Researcher: The target is a helix-turn-helix domain-containing protein from an unclassified Arthrobacter, possibly just one domain of it. Its site combines hydrophobic and charged helical surfaces with a glycine- and asparagine-containing loop.

The target sequence is: MSRIDELFEGLPTHLTVDQLAAILGNNRVTVYRWLQSGELPGIKLGKTWIILRDEVRDYLMSKHNQTRPSGTAGQDADLVEDDGGDDAT

The starting binder, a 93-residue minibinder, is: MDDDDEEEARREAYEFLVLIVDFRRENFDTFENGELAEEIRALLADEDIDEEDYAEHLRRQREFFERLAEAVENGDPEKAFEIYLEFLREFLS

The two are predicted to dock like this:
């Protein structure tokens, strides 16, 4: 079991906004903005946000990979492929 | 398998903590002059959350994250992860 797995295993499977803010070392405003913009994984159900622990874990692990040198250049070139005009190859 | 798994897990934990410290640094100015930023106060009022309680919550969070950032700057991932786990045990339990 990895250290990240140990950390997240101690959390509820559903997180509150306050819990997510604590995990990120941030405030509620920042977390709400990111949830509403789709930067963070979450589902708004009525006036409540459903935040799944395992989706947050996967998102954060994916995000830290983007801070690596190879992730930036390769990501842009591969994903774009400038296929906005390509509708068939 | 043992060595590669341990090194990868150590690297992932460290990079996760670096990410967390960076997220906080981008939003650290919420306590610019010891007062909550205007935007935070508006949200707290809209949600009927006590400003003094939330300000204290953020002050306690800052204390842990100053220790965490120092460990990260020193390149000490084991220390950083211990501090983060201590923080979570106090804040999420």
């Amino acid at each position: 079991m990895s250290r990240i797995d140990e950390l997240f295993e101690g959390l509820p499977t559903h997180l509150t906004v306050d819990q997510l803010a604590a995990i990120l070392g941030n405030n509620r405003v920042t977390v709400y903005r990111w949830l509403q913009s789709g930067e963070l994984p979450g589902i708004k159900l009525g006036k409540t946000w459903i935040i799944l622990r395992d989706e947050v874990r996967d998102y954060l692990m994916s995000k830290h990979n983007q801070t690596r040198p190879s992730g930036t250049a390769g990501q842009d070139a591969d994903l774009v492929e400038d296929d906005g005009g390509d509708d068939a190859t | 398998m043992d060595d590669d798994d341990e090194e990868e897990a150590r690297r992932e934990a460290y990079e996760f903590l670096v990410l967390i410290v960076d997220f906080r640094r981008e939003n650290f100015d919420t306590f610019e002059n010891g007062e909550l930023a205007e935007e935070i106060r508006a949200l707290l009022a809209d949600e009927d959350i006590d400003e003094e309680d939330y300000a204290e919550h953020l002050r306690r969070q800052r204390e842990f994250f100053e220790r965490l950032a120092e460990a990260v700057e020193n390149g000490d991932p084991e220390k950083a992860f211990e501090i983060y786990l201590e923080f979570l045990r106090e804040f999420l339990s």

Modeller: All structures and binding outcomes here are computed predictions, not measurements.

Researcher: The first design changes binder Glu12 to Asp in helix 1, Leu58 to Phe in helix 3 and Tyr84 to Leu in helix 4. How does it fare?

Modeller: It is far inferior by the score. Originally Glu12 rests against target Met61, Leu58 grazes target Asn26, and Tyr84 touches target Leu7 while hydrogen-bonding to the target's Ile23 backbone. Leucine cannot make that bond, but the variant has no reliable placement, and no single edit can be blamed. The starting design remains the current lead.

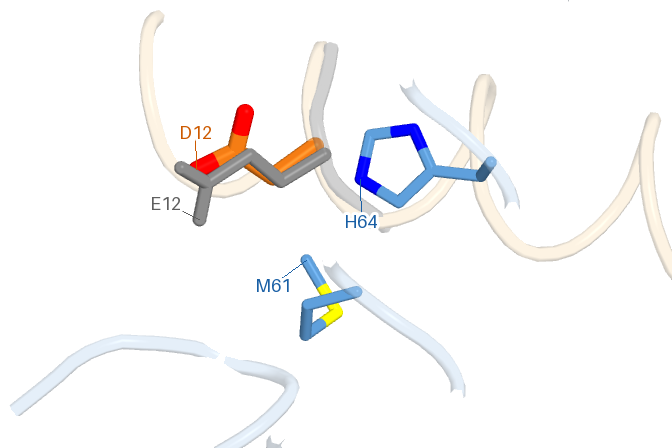
Glu12 to Asp is overlaid on the earlier pose, with the old side chain gray, the new one orange, and target Met61 and His64 blue. Throughout, dashed lines are the polar contacts of just the one model drawn; the text counts only contacts that most of the models share.

Researcher: What about Gln61 to Ser in helix 3?

Modeller: That is predicted to destabilize the complex greatly. Glutamine lies against target Gly25 and hydrogen-bonds to the target's Asn26 backbone. Serine is probably too short to reach, though its contacts are uncertain.

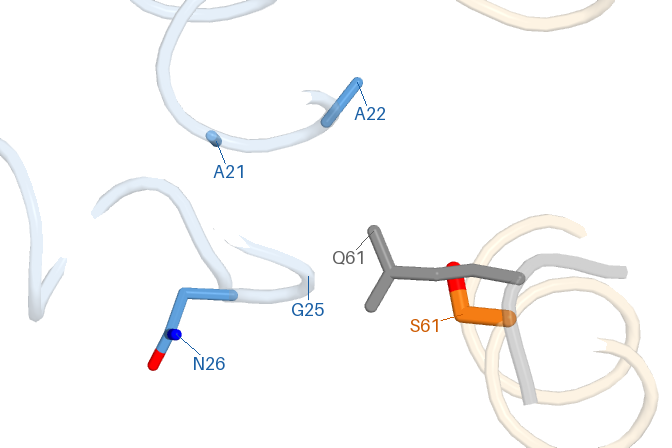
Gln61 to Ser is overlaid near target Gly25 and Asn26.

Researcher: And Phe16 to Trp and Phe23 to Ser in helix 1, with Glu39 to Asn in helix 2?

Modeller: By the score, this is inferior. Phe16 sits among target Ile4, Leu7, Phe8 and Leu60, Phe23 meets target Leu24 and Trp34, and Glu39 forms a salt bridge with target Arg33. No dependable pose emerges, so crowding, lost hydrophobic contact and lost charge are all possible causes.

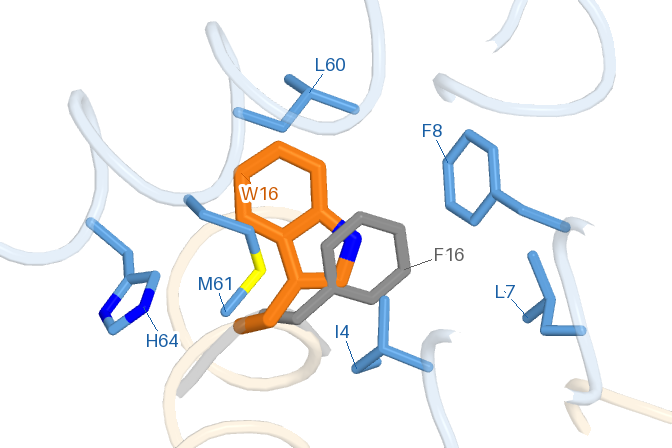
Phe16 to Trp is overlaid among target Ile4, Leu7, Phe8 and Leu60.

Researcher: What does Glu39 to Asp do alongside Leu85 to Phe in helix 4?

Modeller: The pair is predicted to destabilize the complex severely. Aspartate keeps the charge but may fall short of target Val29 and Arg33, while phenylalanine may crowd target Leu7, which Leu85 touches. Both are guesses, since the binder's placement is unclear.

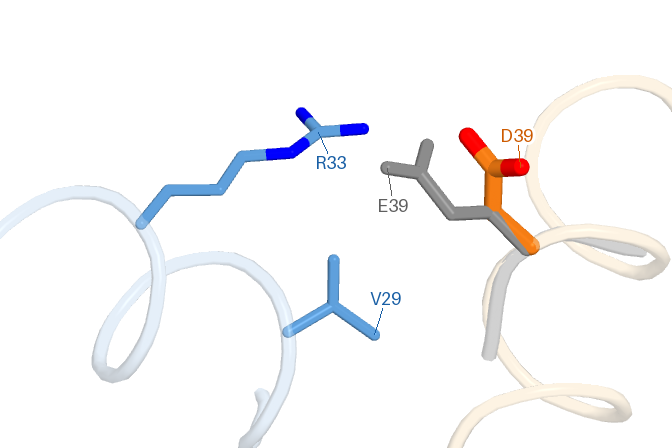
Glu39 to Asp is overlaid beside target Val29 and Arg33.

Researcher: How about Ala9 to Tyr in helix 1?

Modeller: It comes out far inferior by the score. Alanine only brushes target Ser2. A large ring may not fit there, but there is no trustworthy pose to confirm that.

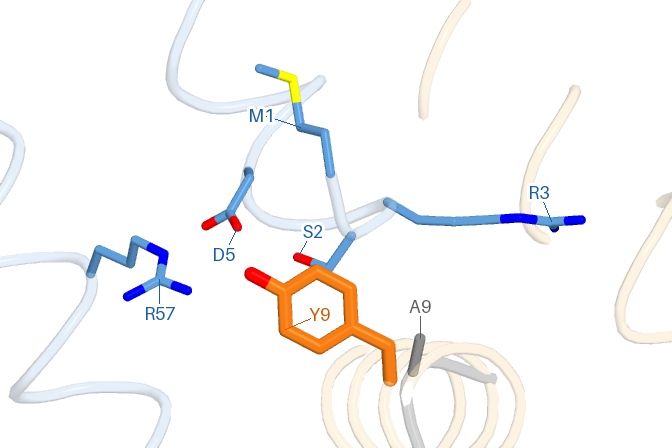
Ala9 to Tyr is overlaid near target Ser2, Arg3 and Asp5.

Researcher: Suppose we combine Ile49 to Tyr in a loop, Phe65 to Trp in helix 3 and Tyr84 to Val?

Modeller: A large destabilization is predicted. Ile49 leans on target Arg28 and Phe65 covers target Gly25, and both become bulkier, while valine cannot keep Tyr84's hydrogen bond. The new contacts are unresolved and the effects inseparable.

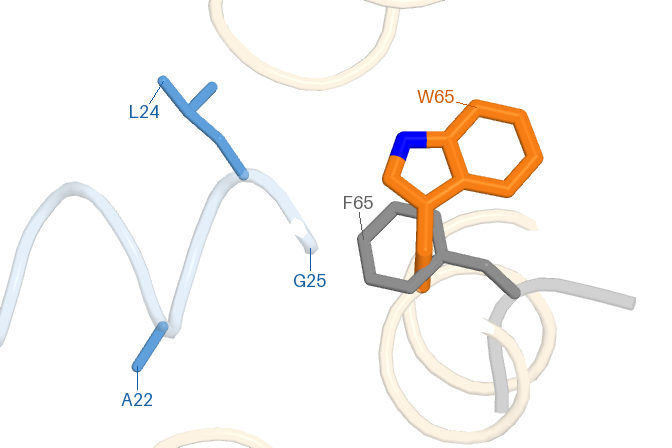
Phe65 to Trp appears with target Ala22, Leu24 and Gly25.

Researcher: And Phe23 to Tyr with Leu58 to Met?

Modeller: This design is inferior by the score. Tyrosine adds a hydroxyl to the ring facing target Leu24 and Trp34, which may be costly to bury, and methionine adds flexibility near target Asn26. Without a settled pose, either could matter.

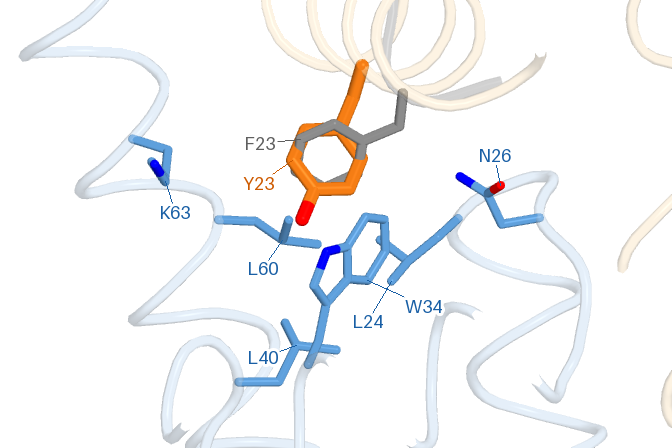
Phe23 to Tyr appears among target Leu24, Trp34, Leu40 and Leu60.

Researcher: What happens with Gly34 to Pro, in the loop before helix 2?

Modeller: It is predicted to destabilize the complex strongly. Contacts do not explain this: the glycine has no lasting target partner, and the variant cannot be placed reliably. Proline restricts the backbone and may distort the loop.

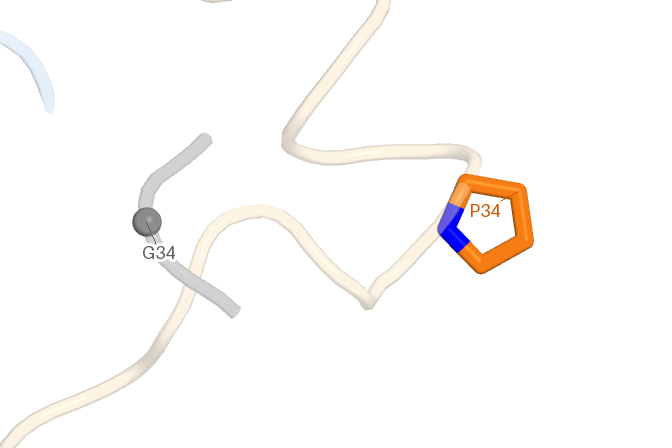
Gly34 to Pro is overlaid on the earlier pose, with no target residue close enough to draw.

Researcher: And Tyr84 to Phe alone?

Modeller: That is far inferior by the score. The ring stays, but the hydroxyl goes. Although the new pose is uncertain, this suggests the bond to the target's Ile23 backbone matters, consistent with the leucine and valine designs.

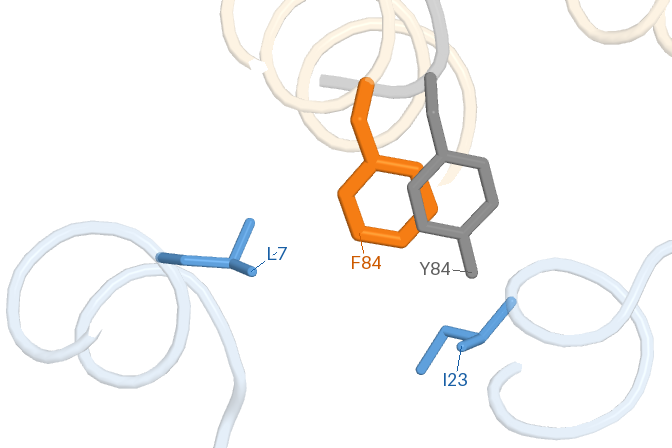
Tyr84 to Phe appears beside target Leu7 and Ile23.

Researcher: What about Leu19 to Val in helix 1, Leu43 to Thr in helix 2 and Phe91 to Arg in helix 4?

Modeller: Together they are predicted to stabilize the complex, and this becomes the current lead. Val19 keeps leucine's contact with target Lys63 and adds His64. Thr43 only skims target Arg28 and Val29, where leucine pressed against both and Tyr32. Arg91 trades the ring's packing against target Ala22 for light contact with Ala22 and Asp18.

Elsewhere, binder Leu92 leaves target Leu11, while binder Phe23 gains target Leu40 and Leu60 and a backbone hydrogen bond to target Asn26. Better seating of Phe23 may explain the gain, but no edit earns individual credit.

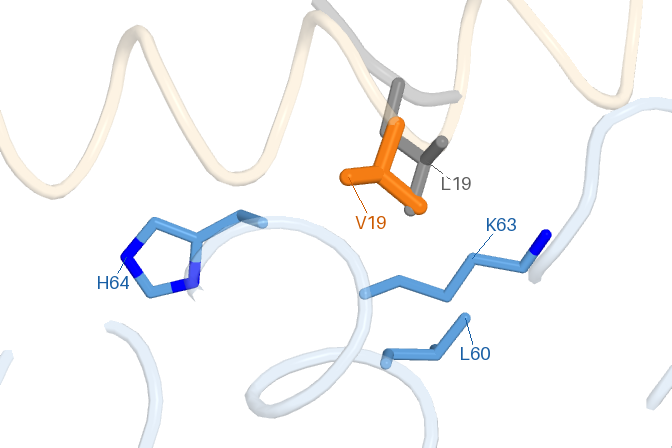
Leu19 to Val appears with target Leu60, Lys63 and His64.

Researcher: On that lead, what does Gln61 to Val do?

Modeller: By the score, it is far inferior. Valine's side chain cannot hydrogen-bond to the target's Asn26 backbone, and no clear pose results. Taken with serine, this suggests the position needs both reach and polarity.

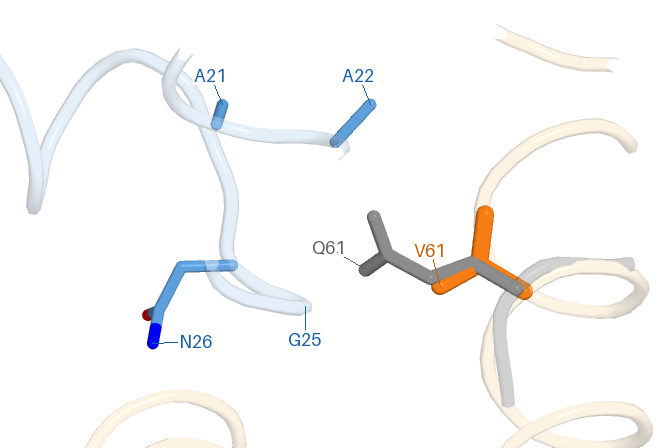
Gln61 to Val is overlaid near target Gly25 and Asn26.

Researcher: And Glu47 to Met in helix 2, with Leu88 to Phe and Arg91 to Val in helix 4?

Modeller: These are predicted to destabilize the complex. Met47 touches target Val29 and Tyr32 but gives up glutamate's salt bridge to target Arg28 and hydrogen bond to Tyr32. Phe88 adds target Leu7 and Leu11 to Ala22 and Ile23, and Val91 rests on target Ala22. The binder shifts, its Phe16 losing target Leu7 and its Phe23 losing target Leu60 and the Asn26 bond. The added hydrophobic contact apparently does not compensate.

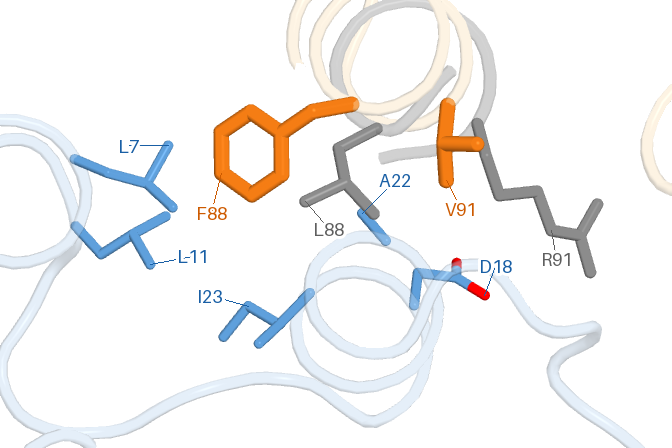
Leu88 to Phe and Arg91 to Val appear in the new pose near target Leu7, Leu11, Ala22 and Ile23.

Researcher: How about Arg24 to Asn in helix 1 with Glu78 to Phe in helix 4?

Modeller: The pair is superior by the score and joins the current lead. Asn24 keeps arginine's hydrogen bond to the target's Gly25 backbone and adds a backbone-to-backbone bond with target Leu24. Phe78 lies against target Arg3, which glutamate hardly reached in the previous lead; aromatic rings often suit arginine's flat, charged group. Binder Gln61 also gains a bond to the target's Gly25 backbone, although some contacts with target Leu24 and Asn27 disappear. Either edit could be responsible.

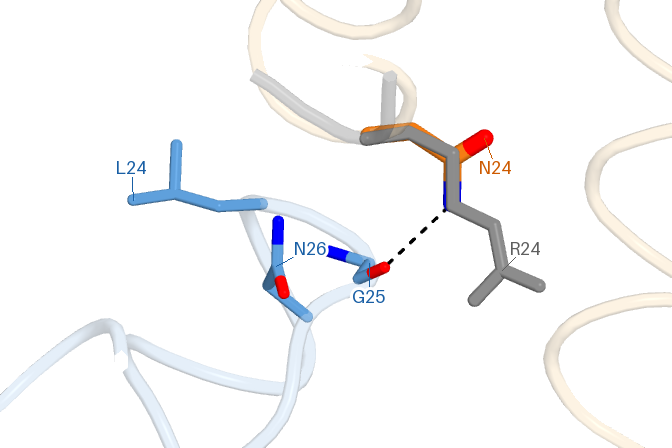
Arg24 to Asn appears beside target Leu24, Gly25 and Asn26.

Researcher: What about Glu15 to Val in helix 1 with Tyr54 to Phe in helix 3?

Modeller: Destabilization is predicted. Val15 still touches target His64 but loses the hydrogen bond to it. Phe54 meets target Asn27 and Val29 instead of bonding to the target's Arg28 backbone. Packing seems a poor substitute for these polar links.

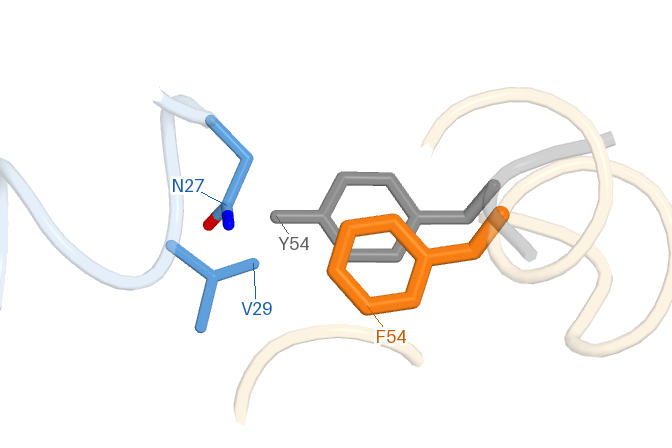
Tyr54 to Phe appears in the new pose with target Asn27 and Val29.

Researcher: And Glu47 to Gln alone?

Modeller: It is inferior by the score. Neutral glutamine rests on target Tyr32, and the salt bridge to target Arg28 is gone. As with methionine, the missing charge is a likely cause.

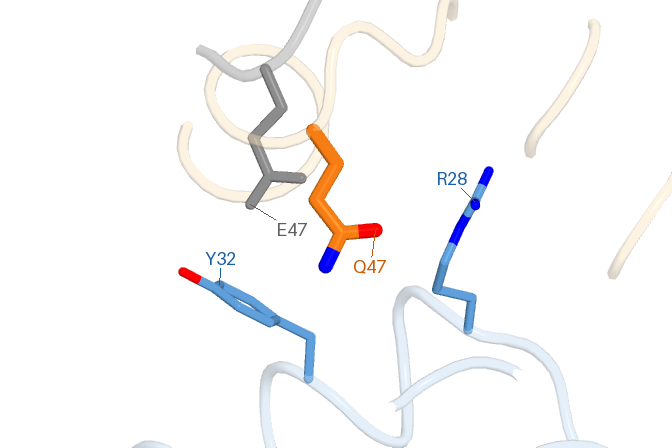
Glu47 to Gln appears in the new pose with target Arg28 and Tyr32.

Researcher: What does Thr30 to Met do, in the loop after helix 1?

Modeller: It is predicted to destabilize the complex. Threonine has no consistent target contact, and methionine merely grazes target Arg33 and Trp34. Binder Glu15 loses its bond to target His64. As in the previous two designs, the backbones of binder Phe23 and Asn24 lose their bonds to target Asn26 and Leu24, which may outweigh the contacts gained elsewhere.

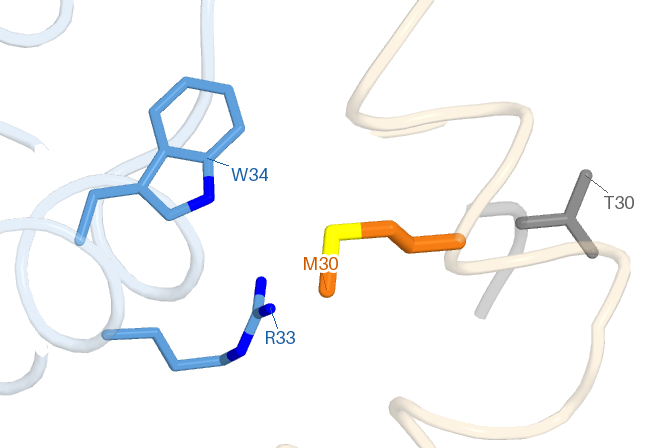
Thr30 to Met appears in the new pose near target Arg33 and Trp34.

Researcher: And Ile40 to Leu in helix 2?

Modeller: That is superior by the score and is carried forward. Leucine keeps isoleucine's contact with target Val29 but loses target Asn27. Meanwhile binder Ile49 gains target Arg28, and binder Arg91 forms a salt bridge with target Asp18, so the benefit may be indirect.

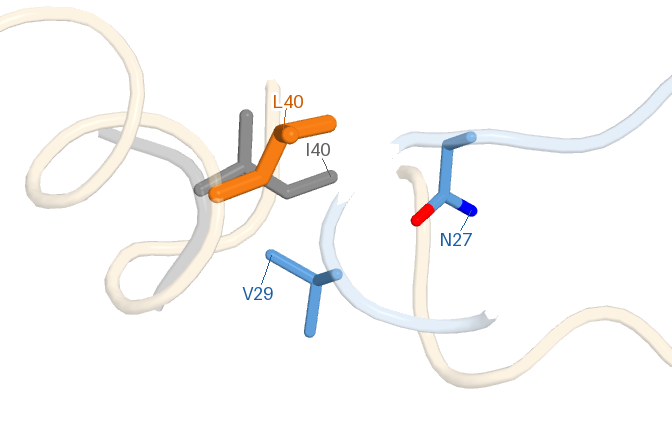
Ile40 to Leu appears beside target Asn27 and Val29.

Researcher: Which design is best overall?

Modeller: That last one, far superior to the start by the score and with a confidently predicted interface. It carries Leu19 to Val, Arg24 to Asn, Ile40 to Leu, Leu43 to Thr, Glu78 to Phe and Phe91 to Arg.

Its sequence is: MDDDDEEEARREAYEFLVVIVDFNRENFDTFENGELAEELRATLADEDIDEEDYAEHLRRQREFFERLAEAVENGDPFKAFEIYLEFLRERLS

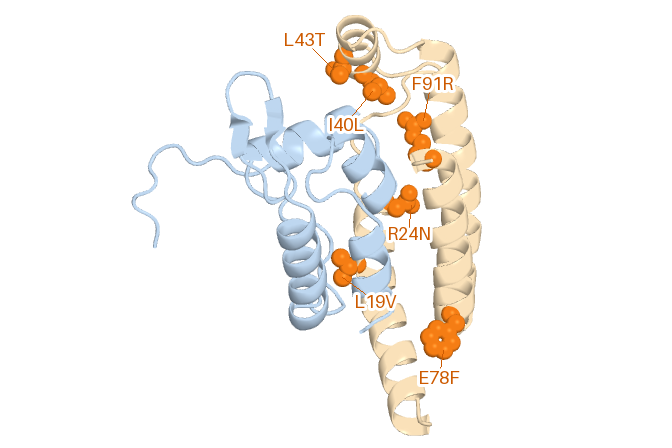
The final complex shows the target in pale blue, the binder in pale orange and the changed side chains as orange spheres.

Researcher: What does this target want from a binder?

Modeller: The predictions favor hydrophobic rings at binder positions 16 and 23, seated around target Leu7, Leu24 and Leu60, beside hydrogen bonds to the target backbone from Ile23 to Asn26. Single edits best support the binder's long polar Gln61, hydroxyl-bearing Tyr84, acidic Glu47 facing target Arg28, and Leu40 against target Val29. Binder Val19, Asn24, Thr43, Phe78 and Arg91 are favored only in combinations, and the case for keeping Glu15, Phe16, Phe23, Glu39 and Tyr54 also rests on grouped edits. The predictions disfavor tyrosine at binder position 9, methionine at 30, proline at 34, and trading hydrogen bonds or salt bridges for hydrophobic contact.